The target is the cell division protein ZapB from Bacteroidota.

Target sequence: MKAIEAKIKDLEQLINHIISDHLVVQKENVQLKEKIVELEAQLHSQSDEVQNLGIQLERLRLARGLAGDPEEAKAAKAKLGSLMREIDRCIALLNE

Starting binder sequence: SKEMIEKLTKFLEKKTATADKAQAELNAMKDKNSDEYKKQAKRIAELRDKLDTLKFIIEDAAS

The predicted pose of the binder on its target:
């Protein structure tokens, strides 16, 4: 009788430790999921900013080449020629 | 260079006038829900986007 009661008590203590550990892990899991959502949002925002800065940098390089900066002039002439051809292609589509 | 800026400005002005004419023709269409209207509107929007890009480059180079 006493040996069985001691084993039941030991089992109850083990079950309580498991429940407590489970609650801790659940709380940490929620916190980690919230952090992932925050980091994913930050990554998306930074990725959009990098893309926008890339567009602005390319525009600036074309403007400098157009203004006569010799290091940029050859590449700018080629890129601006391509843009002019794209514009004419869009106009051709309008008139098909 | 100043000569290139002038050439691109004239090109921009001419092609913008073409886009404006196309927009006026689109606005005159009776059925604004047709596939033809939507297709032409998308084409004009794409053309406008490229003209705005060129305009911005020219303005930055002139400043």
């Amino acid at each position: 009788m006493k040996a069985i009661e001691a084993k039941i008590k030991d089992l109850e203590q083990l079950i309580n430790h498991i429940i407590s550990d489970h609650l801790v892990v659940q709380k940490e899991n929620v916190q980690l999921k919230e952090k992932i959502v925050e980091l994913e949002a930050q990554l998306h925002s930074q990725s959009d900013e990098v893309q926008n800065l890339g567009i602005q940098l390319e525009r600036l390089r074309l403007a400098r080449g157009l203004a006569g900066d010799p290091e940029e002039a050859k590449a700018a002439k080629a890129k601006l020629g391509s843009l002019m051809r794209e514009i004419d292609r869009c106009i051709a589509l309008l008139n098909e | 260079s100043k000569e290139m800026i002038e050439k691109l400005t004239k090109f921009l002005e001419k092609k913008t006038a073409t886009a404006d004419k196309a927009q006026a023709e689109l606005n005159a269409m009776k059925d604004k829900n047709s596939d033809e209207y939507k297709k032409q509107a998308k084409r004009i929007a794409e053309l406008r986007d490229k003209l705005d890009t060129l305009k911005f480059i020219i303005e930055d180079a002139a400043s």

All structures here are models, so every effect on binding is a prediction rather than a measurement.

## Position 5

Is this binder improved by I5W? It appears not; predicted binding hardly changes. In the binder's first helix, tryptophan rests against target L66 just as isoleucine does. Binder S1, M4 and L8 lose touch with L66 while new contacts form at target L80 and R59, perhaps an even trade. The parent sequence, our best design so far, stays as it is.

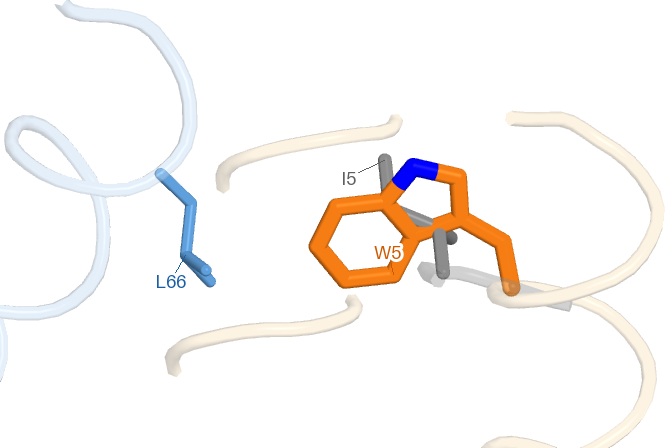
I5W beside target L66, with the old side chain gray, the new one orange and target residues blue. These views use one predicted model apiece and draw its polar contacts as dashes; the text follows the consensus of the predictions, so the two can differ.

## Position 15

Is it true that the K15P mutant binds more poorly than the parent sequence? No, predicted binding is comparable, and the mutation is set aside. Proline keeps this first-helix lysine's contacts with target I87 and I91 but gives up its salt bridge to target D88. That charge pair seems dispensable, and the model even tolerates a residue that usually strains helices.

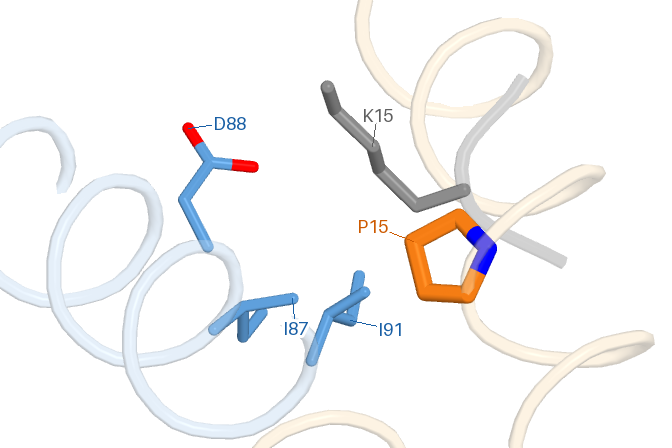
K15P with target I87, D88 and I91.

## Positions 1 and 57

Does S1Y/I57E strengthen binding? No, predicted binding gets far weaker, and we discard the mutant. In the parent sequence, S1 in the binder's opening loop makes a backbone hydrogen bond to target L66, and second-helix I57 lies against target L62 and L80. The mutant has no reliable placement to inspect. A charge among those leucines is plausibly costly, though we cannot clear the tyrosine.

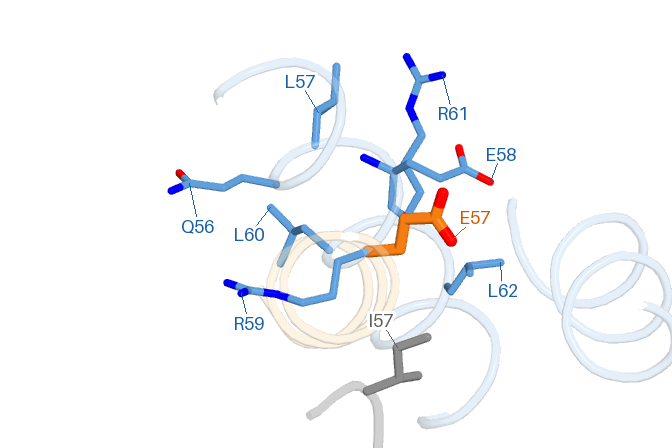
I57E, overlaid on the parent sequence's pose, near target residues Q56 through L62.

## Positions 15 and 50

Is the binder improved by K15I/K50N? It appears not; predicted binding worsens greatly, so neither mutation stays. Binder K15 pairs with target D88, while second-helix K50 pairs with target E86 and stretches along I87 and C90. Asparagine lacks both lysine's charge and its reach. Since proline is tolerated at 15, suspicion falls on K50N, but the model cannot dock this mutant with any certainty.

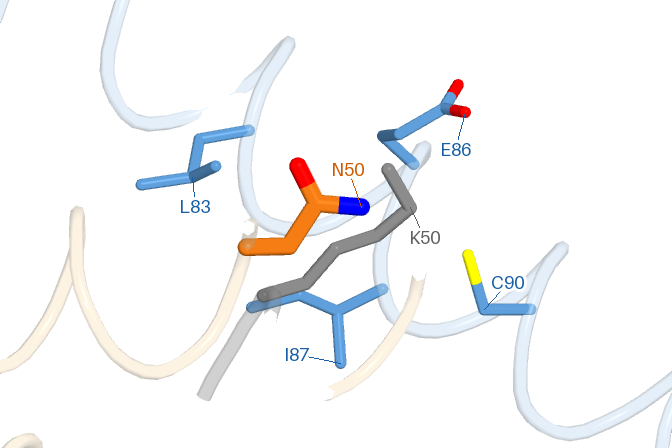
K50N with target L83, E86, I87 and C90.

## Positions 1 and 11

Would you expect S1A/F11M to bind more poorly than the parent sequence? It does in the prediction, and we leave it behind. Alanine only grazes target L66, without the backbone hydrogen bond. In the first helix, F11 spans target M84, I87 and D88, whereas methionine reaches only M84. A broad ring may cover this patch better, although either mutation could be responsible.

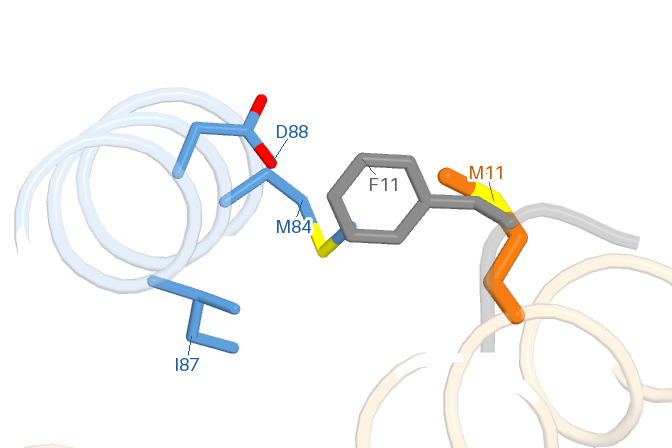
F11M with target M84, I87 and D88.

## Position 54

Does L54M strengthen binding? No, predicted binding stays about the same, and we keep leucine. This second-helix residue touches target L83 and I87, and methionine retains both while adding M84. A flexible nonpolar chain seems an adequate substitute, but an extra contact need not bring an advantage.

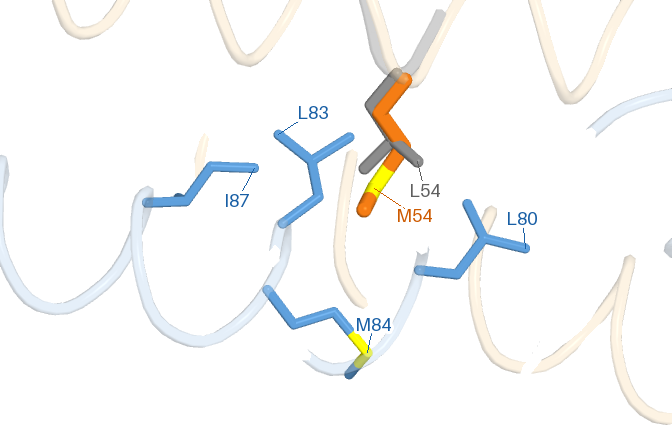
L54M among target L80, L83, M84 and I87.

## Position 5 again

Is the binder improved by I5T? It appears not; the computed result is much the same, so isoleucine remains. Threonine still meets target L66, and elsewhere binder T53 gains a hydrogen bond to target R59. With both a bulky ring and a small polar group accepted, position 5 looks undemanding.

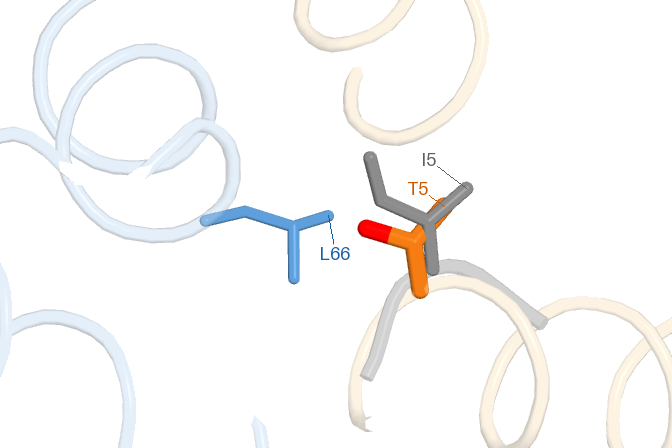
I5T beside target L66.

## Positions 1 and 40

Suppose a colleague says S1Q/Q40R binds more poorly than the parent sequence: do you agree? The prediction sides with your colleague, and the mutant is dropped. Binder Q1 trades the backbone bond to target L66 for contact with A67. Second-helix Q40 leans on target L94 and hydrogen bonds to its backbone, whereas arginine scarcely reaches it. Binder R43 also loses its salt bridge to target E96. Both ends of the interface seem to loosen, so neither mutation can be singled out.

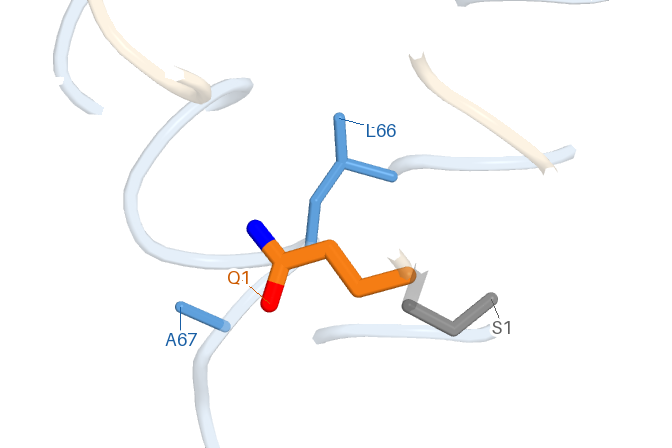
S1Q with target L66 and A67.

## Positions 1 and 57 again

Does S1T/I57V strengthen binding? No, modelled binding is about level, and the parent sequence stands. Binder T1 makes no lasting contact, which suggests the backbone bond to target L66 is optional. Valine keeps target L62 and exchanges L80 for A63. Unlike glutamate, it preserves the nonpolar character of position 57, which may be what counts.

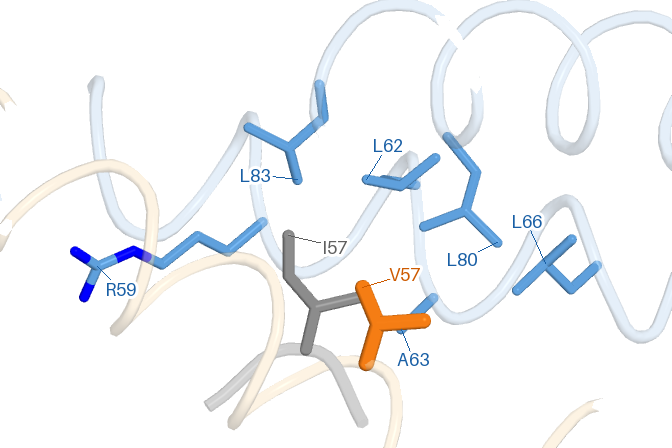
I57V with target R59, L62, A63, L66, L80 and L83.

## Positions 15 and 43

Is the binder improved by K15Y/R43M? It appears not; predicted binding falls sharply, and we reject the pair. Second-helix R43 lies against target L93, hydrogen bonds to its backbone and pairs with E96. Methionine cannot supply that polar chemistry, and tyrosine at 15 cannot form a salt bridge to target D88. With no trustworthy pose, though, the cause remains open.

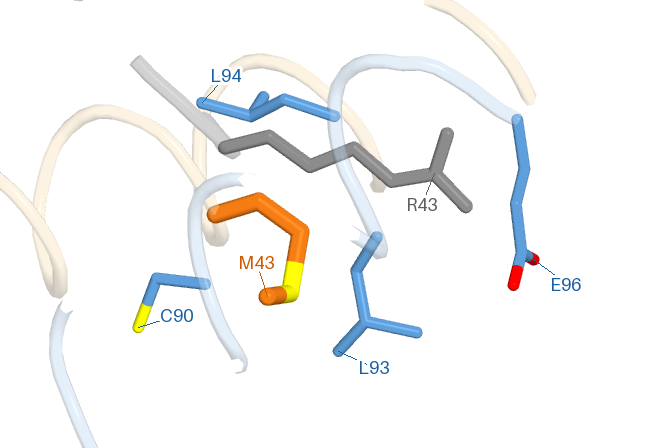
R43M with target C90, L93, L94 and E96.

## Position 8

Is it true that L8I binds more poorly than the parent sequence? No, the two are predicted to be comparable, and leucine stays. Either residue in this first-helix position touches target L66 and M84. Moving the branch preserves size and hydrophobicity, apparently enough for these nonpolar partners.

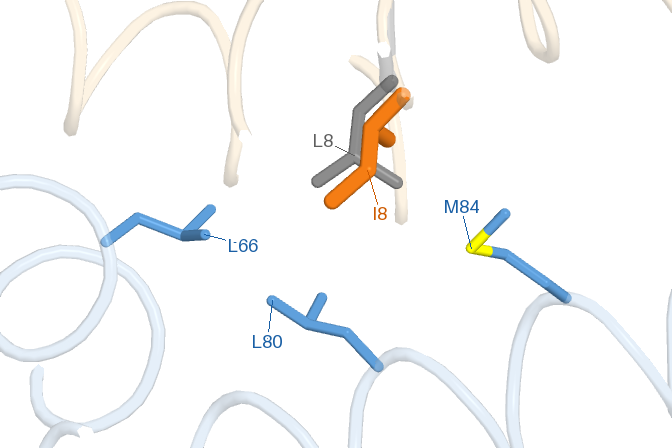
L8I with target L66, L80 and M84.

## Positions 53 and 56

Does T53N/F56I strengthen binding? Yes, predicted binding gets stronger, and this mutant becomes the parent sequence. Both positions are in the second helix. T53 only brushes target L83, whereas asparagine hydrogen bonds to target R59, and isoleucine takes over phenylalanine's place against that same arginine. Binder L47 loses contact with target I87.

An amide oxygen suits arginine's charged tip, and an aliphatic side chain suits its stem. Yet threonine also bonds to R59 in several mutants that show no gain, so the bond alone may not explain this. The credit belongs to the pair.

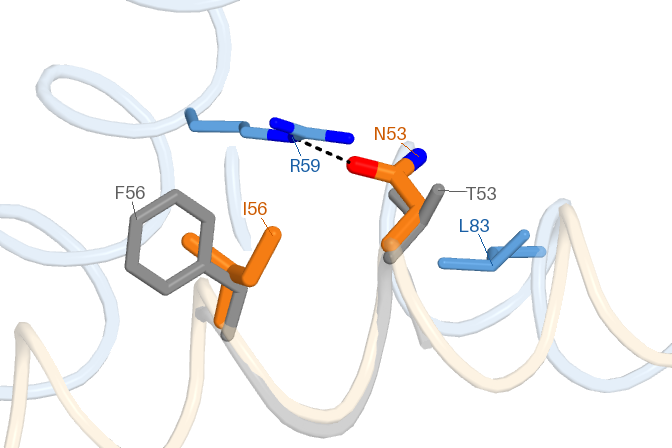
T53N/F56I with target R59 and L83.

## Positions 11 and 40

Is the new parent sequence improved by F11I/Q40V? It appears not; predicted binding worsens, and we keep neither. Isoleucine holds target M84 but lets go of I87 and D88. Valine, unable to hydrogen bond through its side chain, loses the link to target L94's backbone and hardly meets that residue. The binder's first helix also slips off target L66. Any of these losses could contribute.

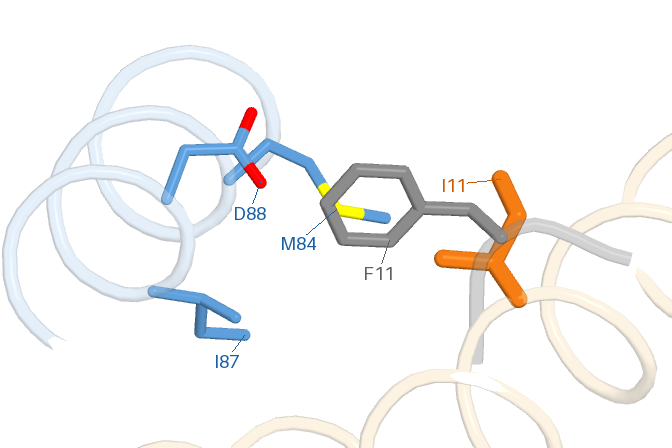
F11I with target M84, I87 and D88.

## Position 60

Would you expect D60L to bind more poorly than the parent sequence? In fact it is predicted to bind more strongly, and we carry it forward. Near the end of the second helix, D60 forms a salt bridge with target R59 in the starting design, but in the current parent sequence it merely skims target A63. Leucine settles against R59. The likely lesson is that covering arginine's hydrocarbon stem is worth more than an acid that no longer pairs with it.

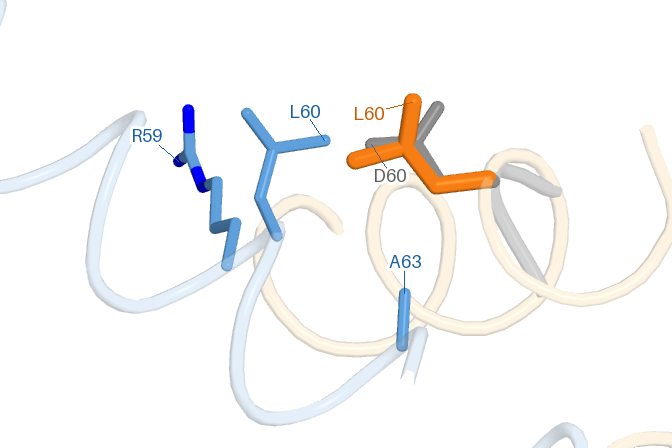
Binder mutation D60L with the target's R59, L60 and A63.

## Position 54 again

Does L54W strengthen binding? No, predicted binding gets weaker, so leucine stays. Tryptophan adds target L80 to leucine's contact with L83, but binder L8, F11 and E46 lose target M84, D88 and C90, respectively. Since methionine is tolerated here, the rigid bulk of the ring may be pushing its neighbors away.

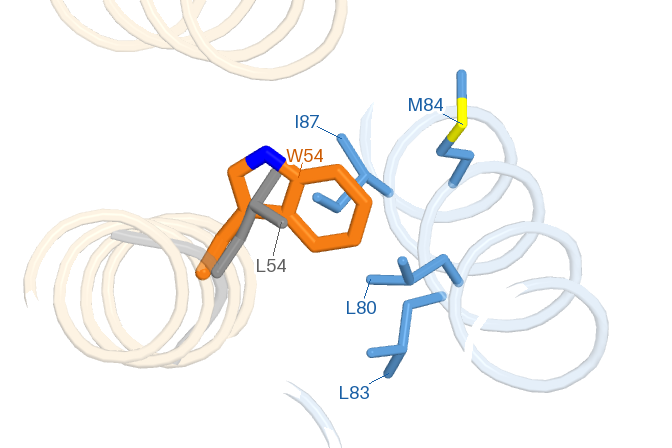
L54W among target L80, L83, M84 and I87.

## Positions 11 and 46

Is the binder improved by F11L/E46K? It appears not; predicted binding is essentially unchanged, and we pass over the pair. Second-helix position 46 touches target C90 with either charge. Leucine at 11 reaches only target M84, just as methionine and isoleucine do. So losing the ring's contacts with target I87 and D88 need not be costly, unless E46K compensates.

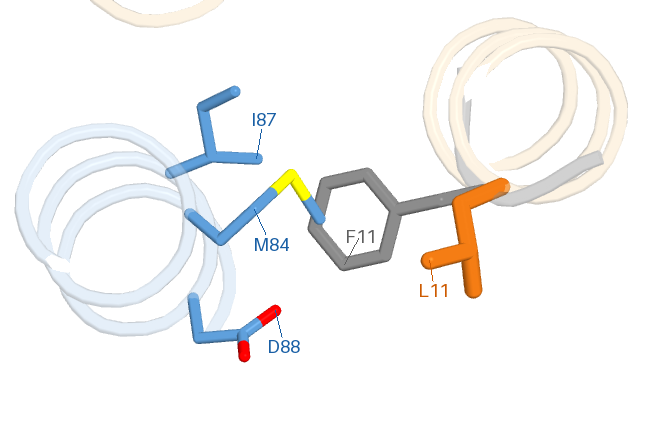
F11L with target M84, I87 and D88.

## Position 44

Is a colleague right to think I44F binds more poorly than the parent sequence? No, computed binding is comparable, and isoleucine remains. Both side chains at this second-helix position only skirt target L94. Binder R43 and L47 gain contact with L94 as Q40 loses it, which looks like reshuffling at the interface's edge.

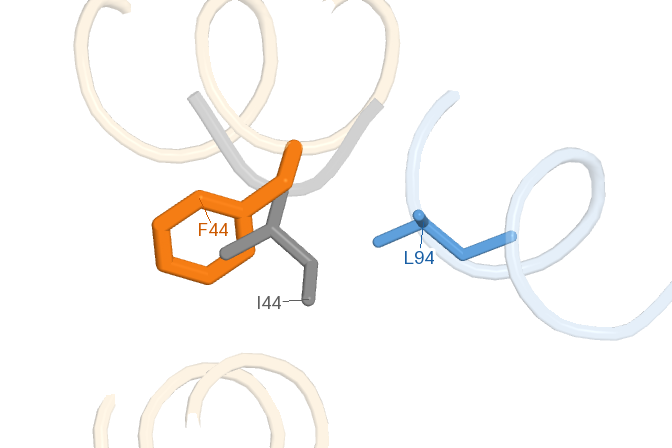
I44F near target L94.

## Position 15 again

Does K15I alone strengthen binding? No, predicted binding stays about the same, and we retain lysine. Isoleucine keeps target I87 and I91 without the salt bridge to D88, though binder F11, T18 and L51 shed contacts nearby. This points further toward K50N as the trouble in K15I/K50N, with the caution that the parent sequence has since changed.

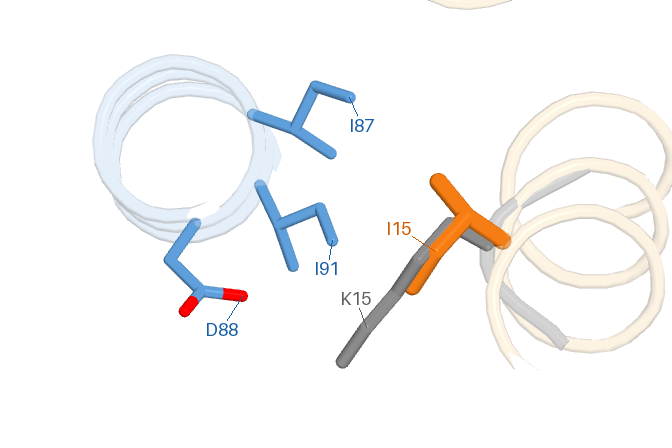
K15I with target I87, D88 and I91.

## Position 43

Is the binder improved by R43S? It appears not; the prediction barely moves, and arginine stays. Serine gives up the hydrogen bond to target L93 and the salt bridge to E96, touching L94 instead. Those polar links therefore seem expendable, and their loss alone is unlikely to explain K15Y/R43M. Tyrosine's bulk, methionine itself or the combination may be at fault there.

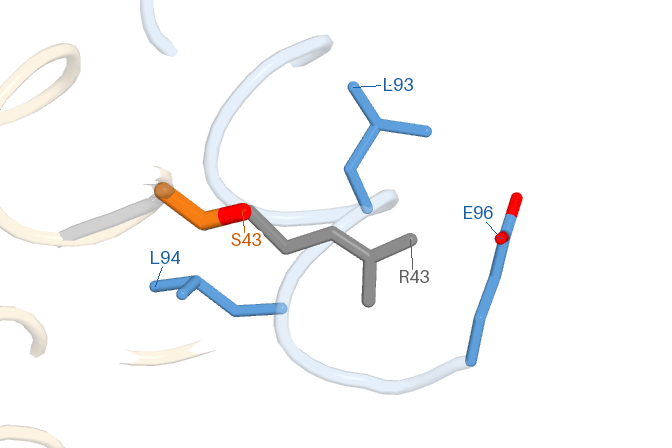
R43S with target L93, L94 and E96.

## What the target wants

The best design carries T53N/F56I/D60L and is predicted to bind far better than the starting sequence.

Final binder sequence: SKEMIEKLTKFLEKKTATADKAQAELNAMKDKNSDEYKKQAKRIAELRDKLDNLKIIIELAAS

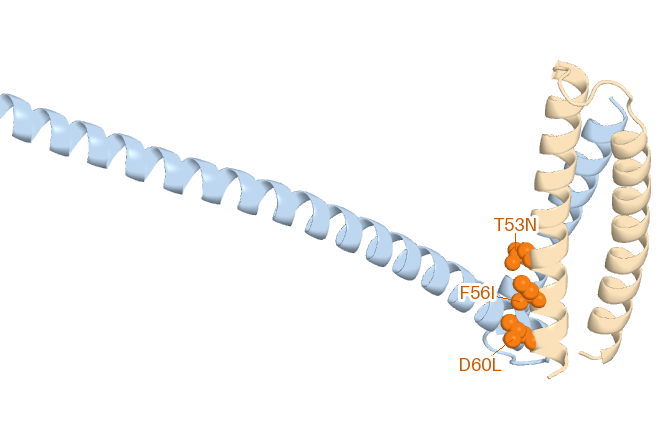
The final complex, with the target pale blue, the binder pale orange and the side chains that differ from the start as orange spheres.

The predictions favor surrounding target R59 with a hydrogen-bonding amide at binder position 53 and aliphatic side chains at 56 and 60. Only the leucine at 60 shows its benefit in isolation.

They also favor nonpolar cover for the target's hydrophobic surface: binder L8 against target L66 and M84, F11 against M84 and I87, L47 against C90 and I91, L51 against I87, L54 against L83, and I57 against L62 and L80. Similar aliphatic residues are tolerated at 8, 54 and 57, and leucine at 11 alongside E46K.

Among the polar residues, binder K50, paired with target E86, and Q40, bonded to the backbone of target L94, look worth keeping, although neither is tested alone. The salt bridges from binder positions 15 and 43 each appear optional, and positions 5 and 44 accept an aromatic ring without gain.

The predictions argue against tryptophan at 54 and, less directly, against a charge at 57, a short neutral side chain at 50, and tyrosine at 15 combined with methionine at 43.